The starting design is a 74-residue helical minibinder whose first and third helices rest against a DUF5615 domain-containing protein.

Target sequence: MIVLDEQLLGRGIETAIAEWYPGTVCFITELRPGTIIKDEAIPALLGQAQQPLFVTINVTDFWQRAELTPRYCLVCVALTDAQAAQIPELLRRLFRHPEFHTRAARLGKAVRLTPTQALWYRRENLVPQALTDW

Starting binder: SREEEEREARIRKVIYELDDRLEDLYEAGVTDPEEYTKVFEKYFAEYKKAAGEPNEYLDEKFRTIKNKFLSHLN

Predicted complex (target, then binder):
Amino acid sequence: MIVLDEQLLGRGIETAIAEWYPGTVCFITELRPGTIIKDEAIPALLGQAQQPLFVTINVTDFWQRAELTPRYCLVCVALTDAQAAQIPELLRRLFRHPEFHTRAARLGKAVRLTPTQALWYRRENLVPQALTDW
Amino acid sequence: SREEEEREARIRKVIYELDDRLEDLYEAGVTDPEEYTKVFEKYFAEYKKAAGEPNEYLDEKFRTIKNKFLSHLN
């Protein structure tokens, strides 16, 4: 399950992800329709879904700030709003990487992605590490 | 109503479980369509039991989940 931040609405990102990802792709607003979802409520909401990977371009509010739990994976894409169309290919590249190939391997990790660097950490070790072979 | 909300929550949970179990097969490299169909039939039956009544929209939603995985097996 891939859950997209609402900032990514209206860009065709969900459709482009679906070209290579057969699982469910939805927006965070679909998990609790008709409510305003504050950033601090997102980890709890994701924990009630089925082991999602959450995608945001809001690096400032999420990277090393969001509560990380074993029930979801956080992906912060460090791209400008104008570059958001690159997100589906960056996610595909992440899913093909041996350290992130399965849902089990992704859970409980936070990842910061650019085309040239992938950093990650987990709740047990908050010091970001560079992903090899990126 | 509360009962309708609880039924909808149970059905949504079944949708998510189906998606996860099919993803597990896909990540394990399973290419036999029959393995996907077996998992689908299990969760489709669970949904039908939870719904209690025919619902063509939900039937098609479940089939779409299965068919997305099958379409990626090649």

In the binder's first helix, Asp20, Glu23, Asp24 and Glu27 face a basic patch formed by target Arg103 and Arg106. In its third helix, Lys68, Phe69 and His72 meet the target in and around the loop from Tyr21 to Thr24. All structures and binding effects here are computed, not measured. Each variant is made from the best design so far, the incumbent, and compared with it.

Problem: Binder Glu27 touches target Thr102, hydrogen-bonds to the Arg103 backbone and forms a salt bridge with Arg106. What follows from mutating glutamate 27 to glutamine?

Solution: The mutation is expected to reduce affinity sharply, and no reliable binding pose emerges. Glutamine is similar in size but neutral, so the lost charge is the likely cause.

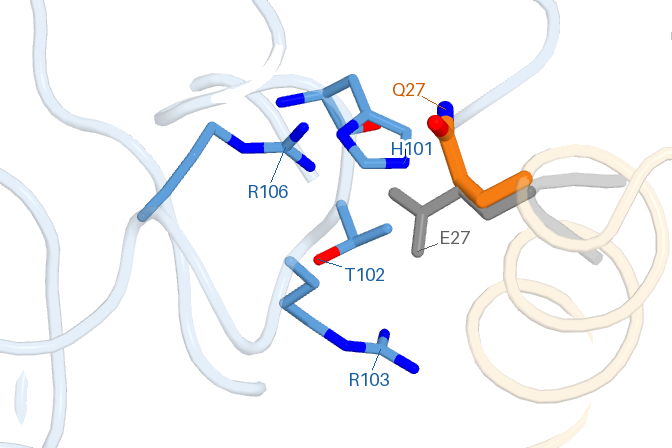
Glutamate 27 to glutamine, with the old side chain gray, the new one orange, and target His101, Thr102, Arg103 and Arg106 blue. In every panel, a dashed line is a polar contact in that particular model; the text follows the consensus of the predictions, so the two can differ.

Problem: Binder Asp24 forms a salt bridge with target Arg103. What does changing aspartate 24 to tryptophan do?

Solution: It is predicted to diminish binding. Tryptophan finds no lasting contact. Binder Arg21 no longer sits near the like-charged Arg103, but that relief apparently cannot repay the lost bridge.

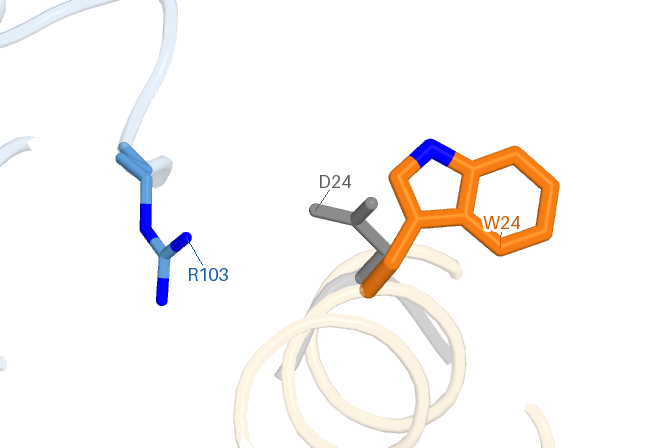
Aspartate 24 to tryptophan, beside target Arg103.

Problem: Binder Tyr16 touches target Met1 and Gln50, Asp24 pairs with Arg103, and His72 lies against Trp20 and Pro22 while hydrogen-bonding to the Ala18 backbone. How does a variant fare with tyrosine 16 to phenylalanine, aspartate 24 to serine and histidine 72 to arginine?

Solution: A large drop in affinity is expected, and the binder cannot be placed with confidence. Losing the Asp24 bridge may contribute, but the three effects cannot be separated.

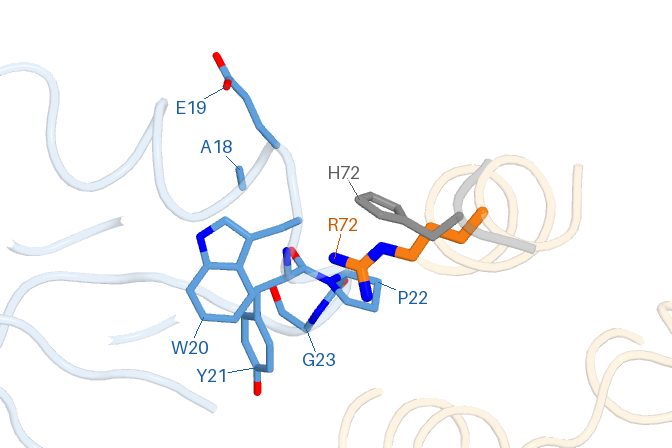
Histidine 72 to arginine, overlaid on the incumbent's pose, with target Ala18 through Gly23.

Problem: Binder Glu17 only grazes target Gln50. Does mutating glutamate 17 to asparagine matter?

Solution: Predicted binding is essentially unchanged, so the incumbent stays. Asn17 hydrogen-bonds to Gln50, but a peripheral bond may gain little over bonding to water.

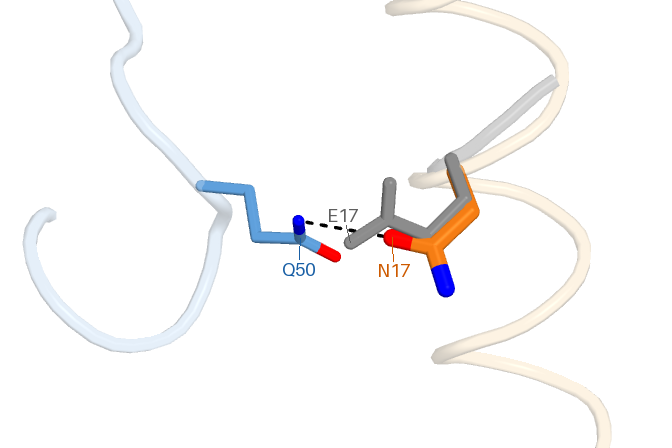
Glutamate 17 to asparagine, beside target Gln50.

Problem: Binder His72 bonds to the backbone of target Ala18 and rests on Trp20 and Pro22. What comes of changing histidine 72 to isoleucine?

Solution: This is expected to reduce affinity. Isoleucine keeps the packing but cannot make the hydrogen bond, a plausible cause. Binder Tyr16 also loses touch with target Met1.

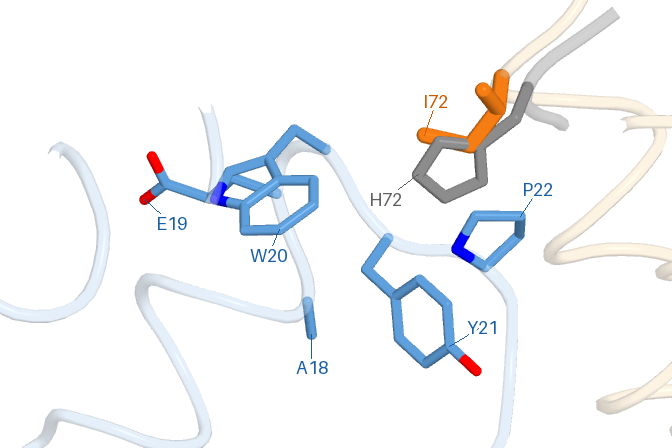
Histidine 72 to isoleucine, with target Ala18 through Pro22.

Problem: Binder Phe69 lies against target Pro22 and Gly23. What is the effect of phenylalanine 69 to alanine?

Solution: The mutation is predicted to diminish binding severely, leaving no dependable pose. A methyl group probably cannot cover the proline and glycine as the broad ring does.

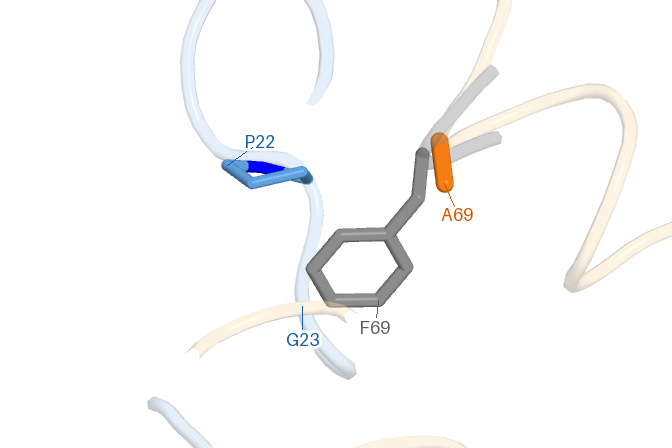
Phenylalanine 69 to alanine, with target Pro22 and Gly23.

Problem: Binder Lys68 hydrogen-bonds to the backbone of target Gly23. What about lysine 68 to arginine?

Solution: It is expected to enhance affinity, and this variant becomes the incumbent. Arg68 bonds to the target's Pro22 backbone and to Thr24. Its guanidinium group keeps the positive charge and likely helps by reaching several acceptors on the loop at once.

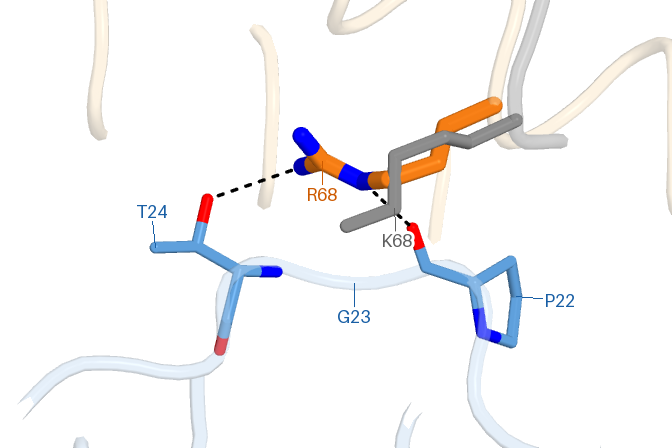
Lysine 68 to arginine, with target Pro22, Gly23 and Thr24.

Problem: Binder Tyr16 now touches target Met1, Ala49 and Gln50. Binder Glu23 bonds to target Met1, Tyr21, Arg103 and Arg106, while Phe69 covers Pro22 and Gly23. What results from combining tyrosine 16 to histidine, glutamate 23 to serine and phenylalanine 69 to serine?

Solution: Together they are predicted to diminish binding greatly, and the pose becomes uncertain. Losing the Phe69 ring could suffice, judging by the alanine variant, though no mutation is isolated here.

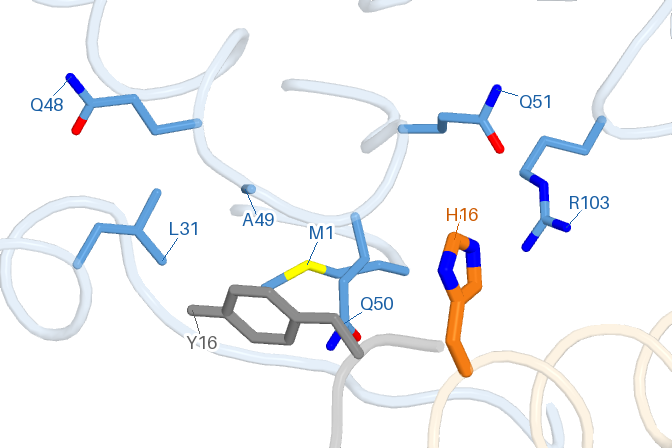
Tyrosine 16 to histidine, with target residues including Met1, Ala49 and Gln50.

Problem: Binder Asp24 still pairs with target Arg103. How does aspartate 24 to tyrosine fare?

Solution: Reduced affinity is expected. Tyr24 makes no steady contact, binder Asp20 loses its backbone hydrogen bond with Arg103, and binder Tyr16 leaves target Ala49. As with tryptophan, a ring seems a poor substitute for the charge.

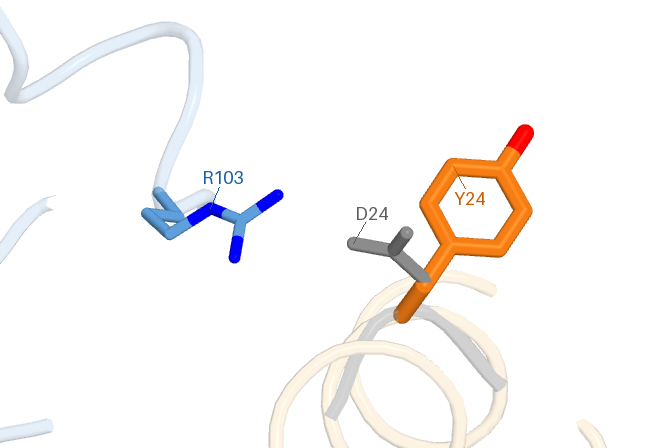
Aspartate 24 to tyrosine, beside target Arg103.

Problem: Binder Arg63, in the third helix, has no lasting target contact. What does arginine 63 to lysine do?

Solution: Predicted affinity holds about level, and the mutation is not kept. Lys63 also stays clear of the target, which probably explains the result, although binder Tyr16 slips off target Ala49.

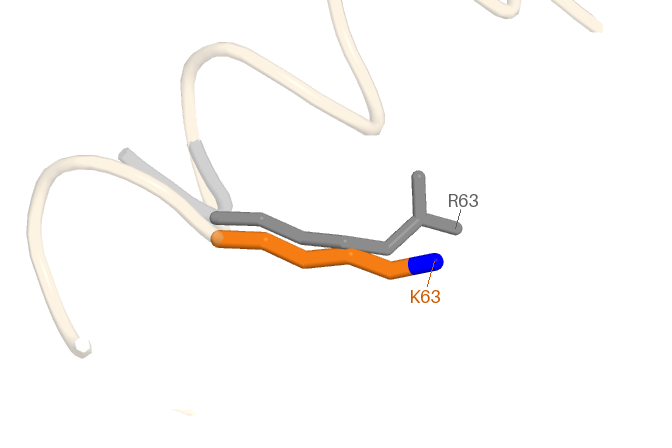
Arginine 63 to lysine, with no target residue near enough to draw.

Problem: Binder Glu23 hydrogen-bonds to the target's Met1 backbone and Tyr21, rests against that tyrosine, and forms salt bridges with Arg103 and Arg106. What happens on mutating glutamate 23 to glutamine?

Solution: The change is expected to reduce affinity steeply. Gln23 merely brushes target Tyr21, Pro22, Gly23 and Arg103. The network apparently depends on a carboxylate, with its negative charge and two accepting oxygens.

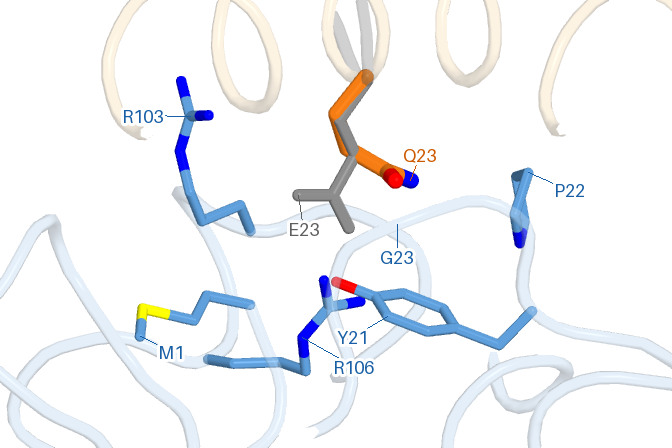
Glutamate 23 to glutamine, with target residues including Met1, Tyr21, Arg103 and Arg106.

Problem: Binder Tyr16 leans on target Met1, Ala49 and Gln50. What is the effect of tyrosine 16 to aspartate?

Solution: Binding is predicted to stay much the same, and the incumbent stands. Asp16 touches only Gln50. Binder Asp19 loses contacts with target Gly23 and Thr24, while binder Asp20 gains a hydrogen bond to Gln50, perhaps offsetting the losses.

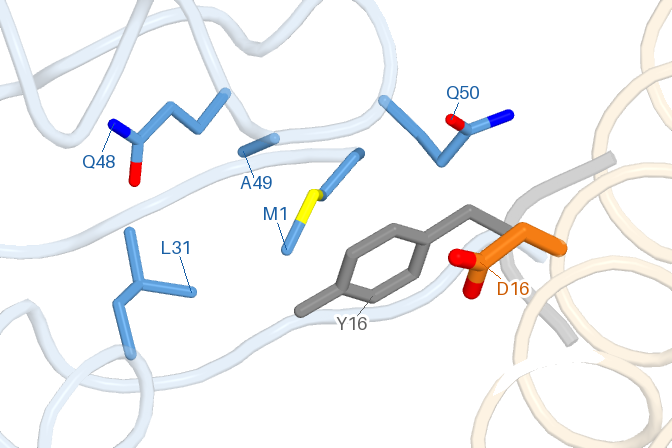
Tyrosine 16 to aspartate, with target Met1, Leu31, Gln48, Ala49 and Gln50.

Problem: Binder Glu27 touches target Thr102 and Arg103, bonds to the latter's backbone and pairs with Arg106. How does glutamate 27 to leucine turn out?

Solution: It is predicted to diminish binding strongly. Leu27 only skims target His101 and Arg106, and binder Tyr16 and Asp19 lose some packing. Together with the glutamine variant, this suggests that the site needs a negative charge.

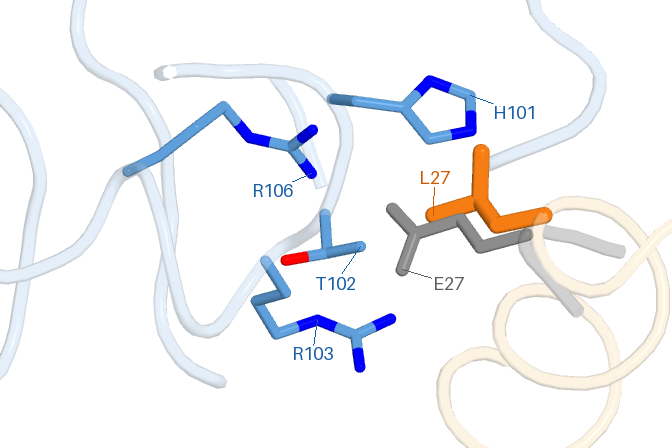
Glutamate 27 to leucine, with target His101, Thr102, Arg103 and Arg106.

Problem: Binder Asp19 touches target Gly23 and hydrogen-bonds to Thr24. Binder Asp20 touches target Gln50 and pairs with Arg103, while Tyr26 rests on Pro22. What follows from aspartate 19 to isoleucine, aspartate 20 to arginine and tyrosine 26 to glutamine?

Solution: The combination is expected to reduce affinity greatly, with no trustworthy pose. Arg20 may repel target Arg103, and isoleucine lacks a hydrogen-bonding side chain, but no single mutation can be blamed.

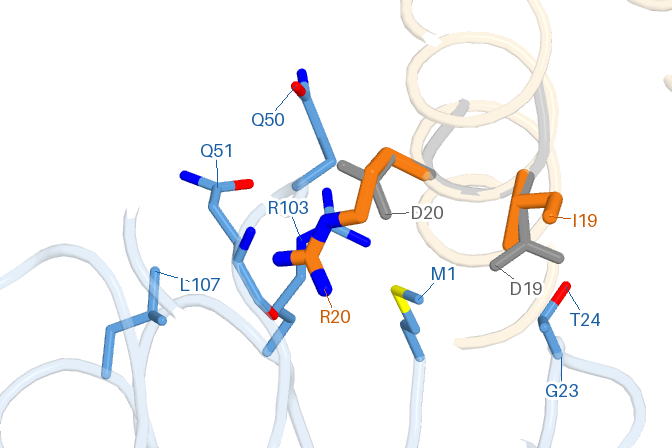
Aspartate 19 to isoleucine and aspartate 20 to arginine, overlaid on the incumbent's pose, near target Gly23, Thr24, Gln50 and Arg103.

Problem: Binder Ile15 and Leu22 make no steady target contact, while Asp20 touches target Gln50 and holds Arg103 through a salt bridge and a backbone hydrogen bond. What comes of isoleucine 15 to phenylalanine, aspartate 20 to alanine and leucine 22 to phenylalanine?

Solution: This variant is predicted to boost binding greatly and becomes the incumbent. Phe15 grazes target Thr24, Ala20 sits against Arg103, and Phe22 stays off the target. Binder Glu23 trades its Arg103 bridge for packing, and Arg68 settles against target Pro22. These contacts do not readily explain so large a gain. The rings might adjust the binder's own packing, but credit belongs to the set.

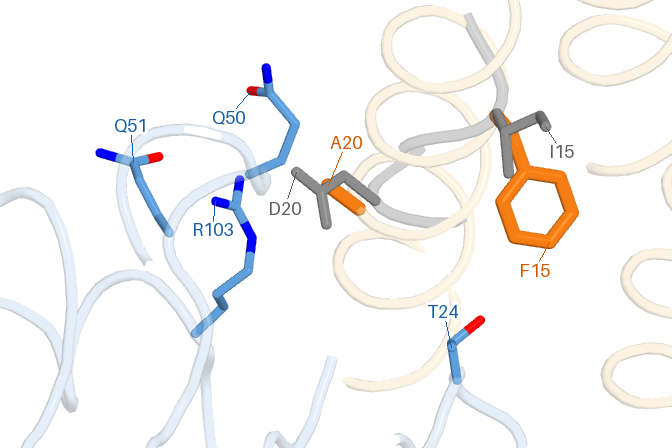
Aspartate 20 to alanine and isoleucine 15 to phenylalanine, with target Thr24, Gln50, Gln51 and Arg103.

Problem: Binder Phe15 grazes target Thr24, Ala20 touches Arg103, and Arg68 bonds to the Pro22 and Gly23 backbones. What happens with phenylalanine 15 to isoleucine, alanine 20 to aspartate and arginine 68 to lysine?

Solution: These reversions are expected to reduce affinity sharply. Ile15 loses contact and Lys68 loses the Pro22 hydrogen bond, while Asp20 and Glu23 regain their bridges to target Arg103. Extra salt bridges thus need not improve predicted binding, and Phe22 alone seems unable to sustain the accumulated gains.

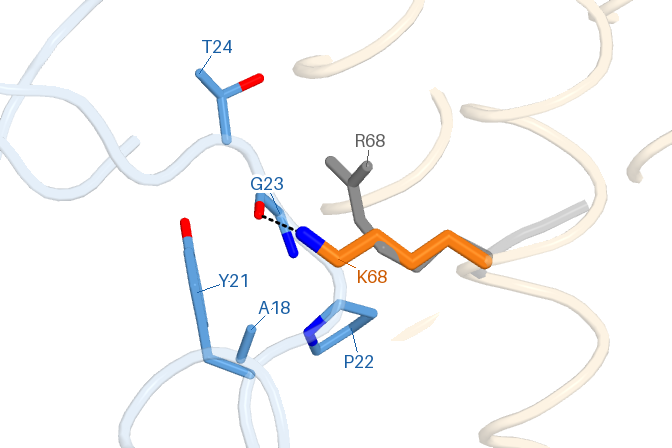
Arginine 68 to lysine, with target Ala18 and Tyr21 through Thr24.

Problem: With Ala20 in place, binder Asp24 provides the remaining salt bridge to target Arg103. What does aspartate 24 to alanine do?

Solution: It is predicted to diminish binding. Ala24 has no steady contact and Ala20 leaves Arg103, although binder Asp19 and Glu23 now pair with that arginine. Small and bulky replacements both fall short, pointing to lost charge at this position as the likely cause.

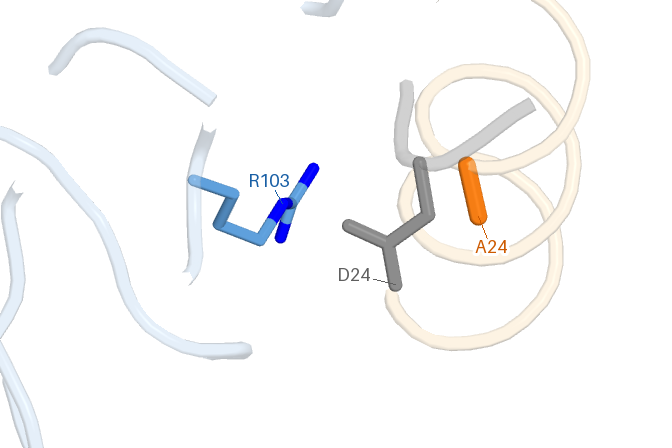
Aspartate 24 to alanine, beside target Arg103.

The best design overall carries isoleucine 15 to phenylalanine, aspartate 20 to alanine, leucine 22 to phenylalanine and lysine 68 to arginine. It has a confidently modelled interface and is predicted to bind far better than the start.

Final binder: SREEEEREARIRKVFYELDARFEDLYEAGVTDPEEYTKVFEKYFAEYKKAAGEPNEYLDEKFRTIKNRFLSHLN

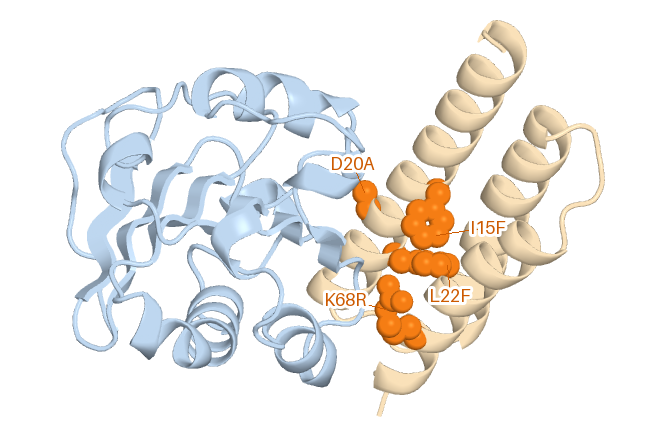
The final complex, with the target pale blue, the binder pale orange and the mutated side chains as orange spheres.

Against this target, the predictions favor acidic side chains at binder positions 23, 24 and 27, facing target Arg103 and Arg106. Every neutral replacement tried there reduces expected affinity, and at 23 and 27 even glutamine is very costly. Along the target loop around Pro22, they favor phenylalanine over small residues at binder position 69, arginine at 68 for backbone hydrogen bonds, and histidine over isoleucine at 72.

They also favor binder Phe15, Ala20 and Phe22 as a group, so not every acid near the basic patch is needed. Positions 16, 17 and 63 tolerate the single mutations tried. The main changes to avoid are neutralizing Glu23, Asp24 or Glu27 and removing the ring of Phe69.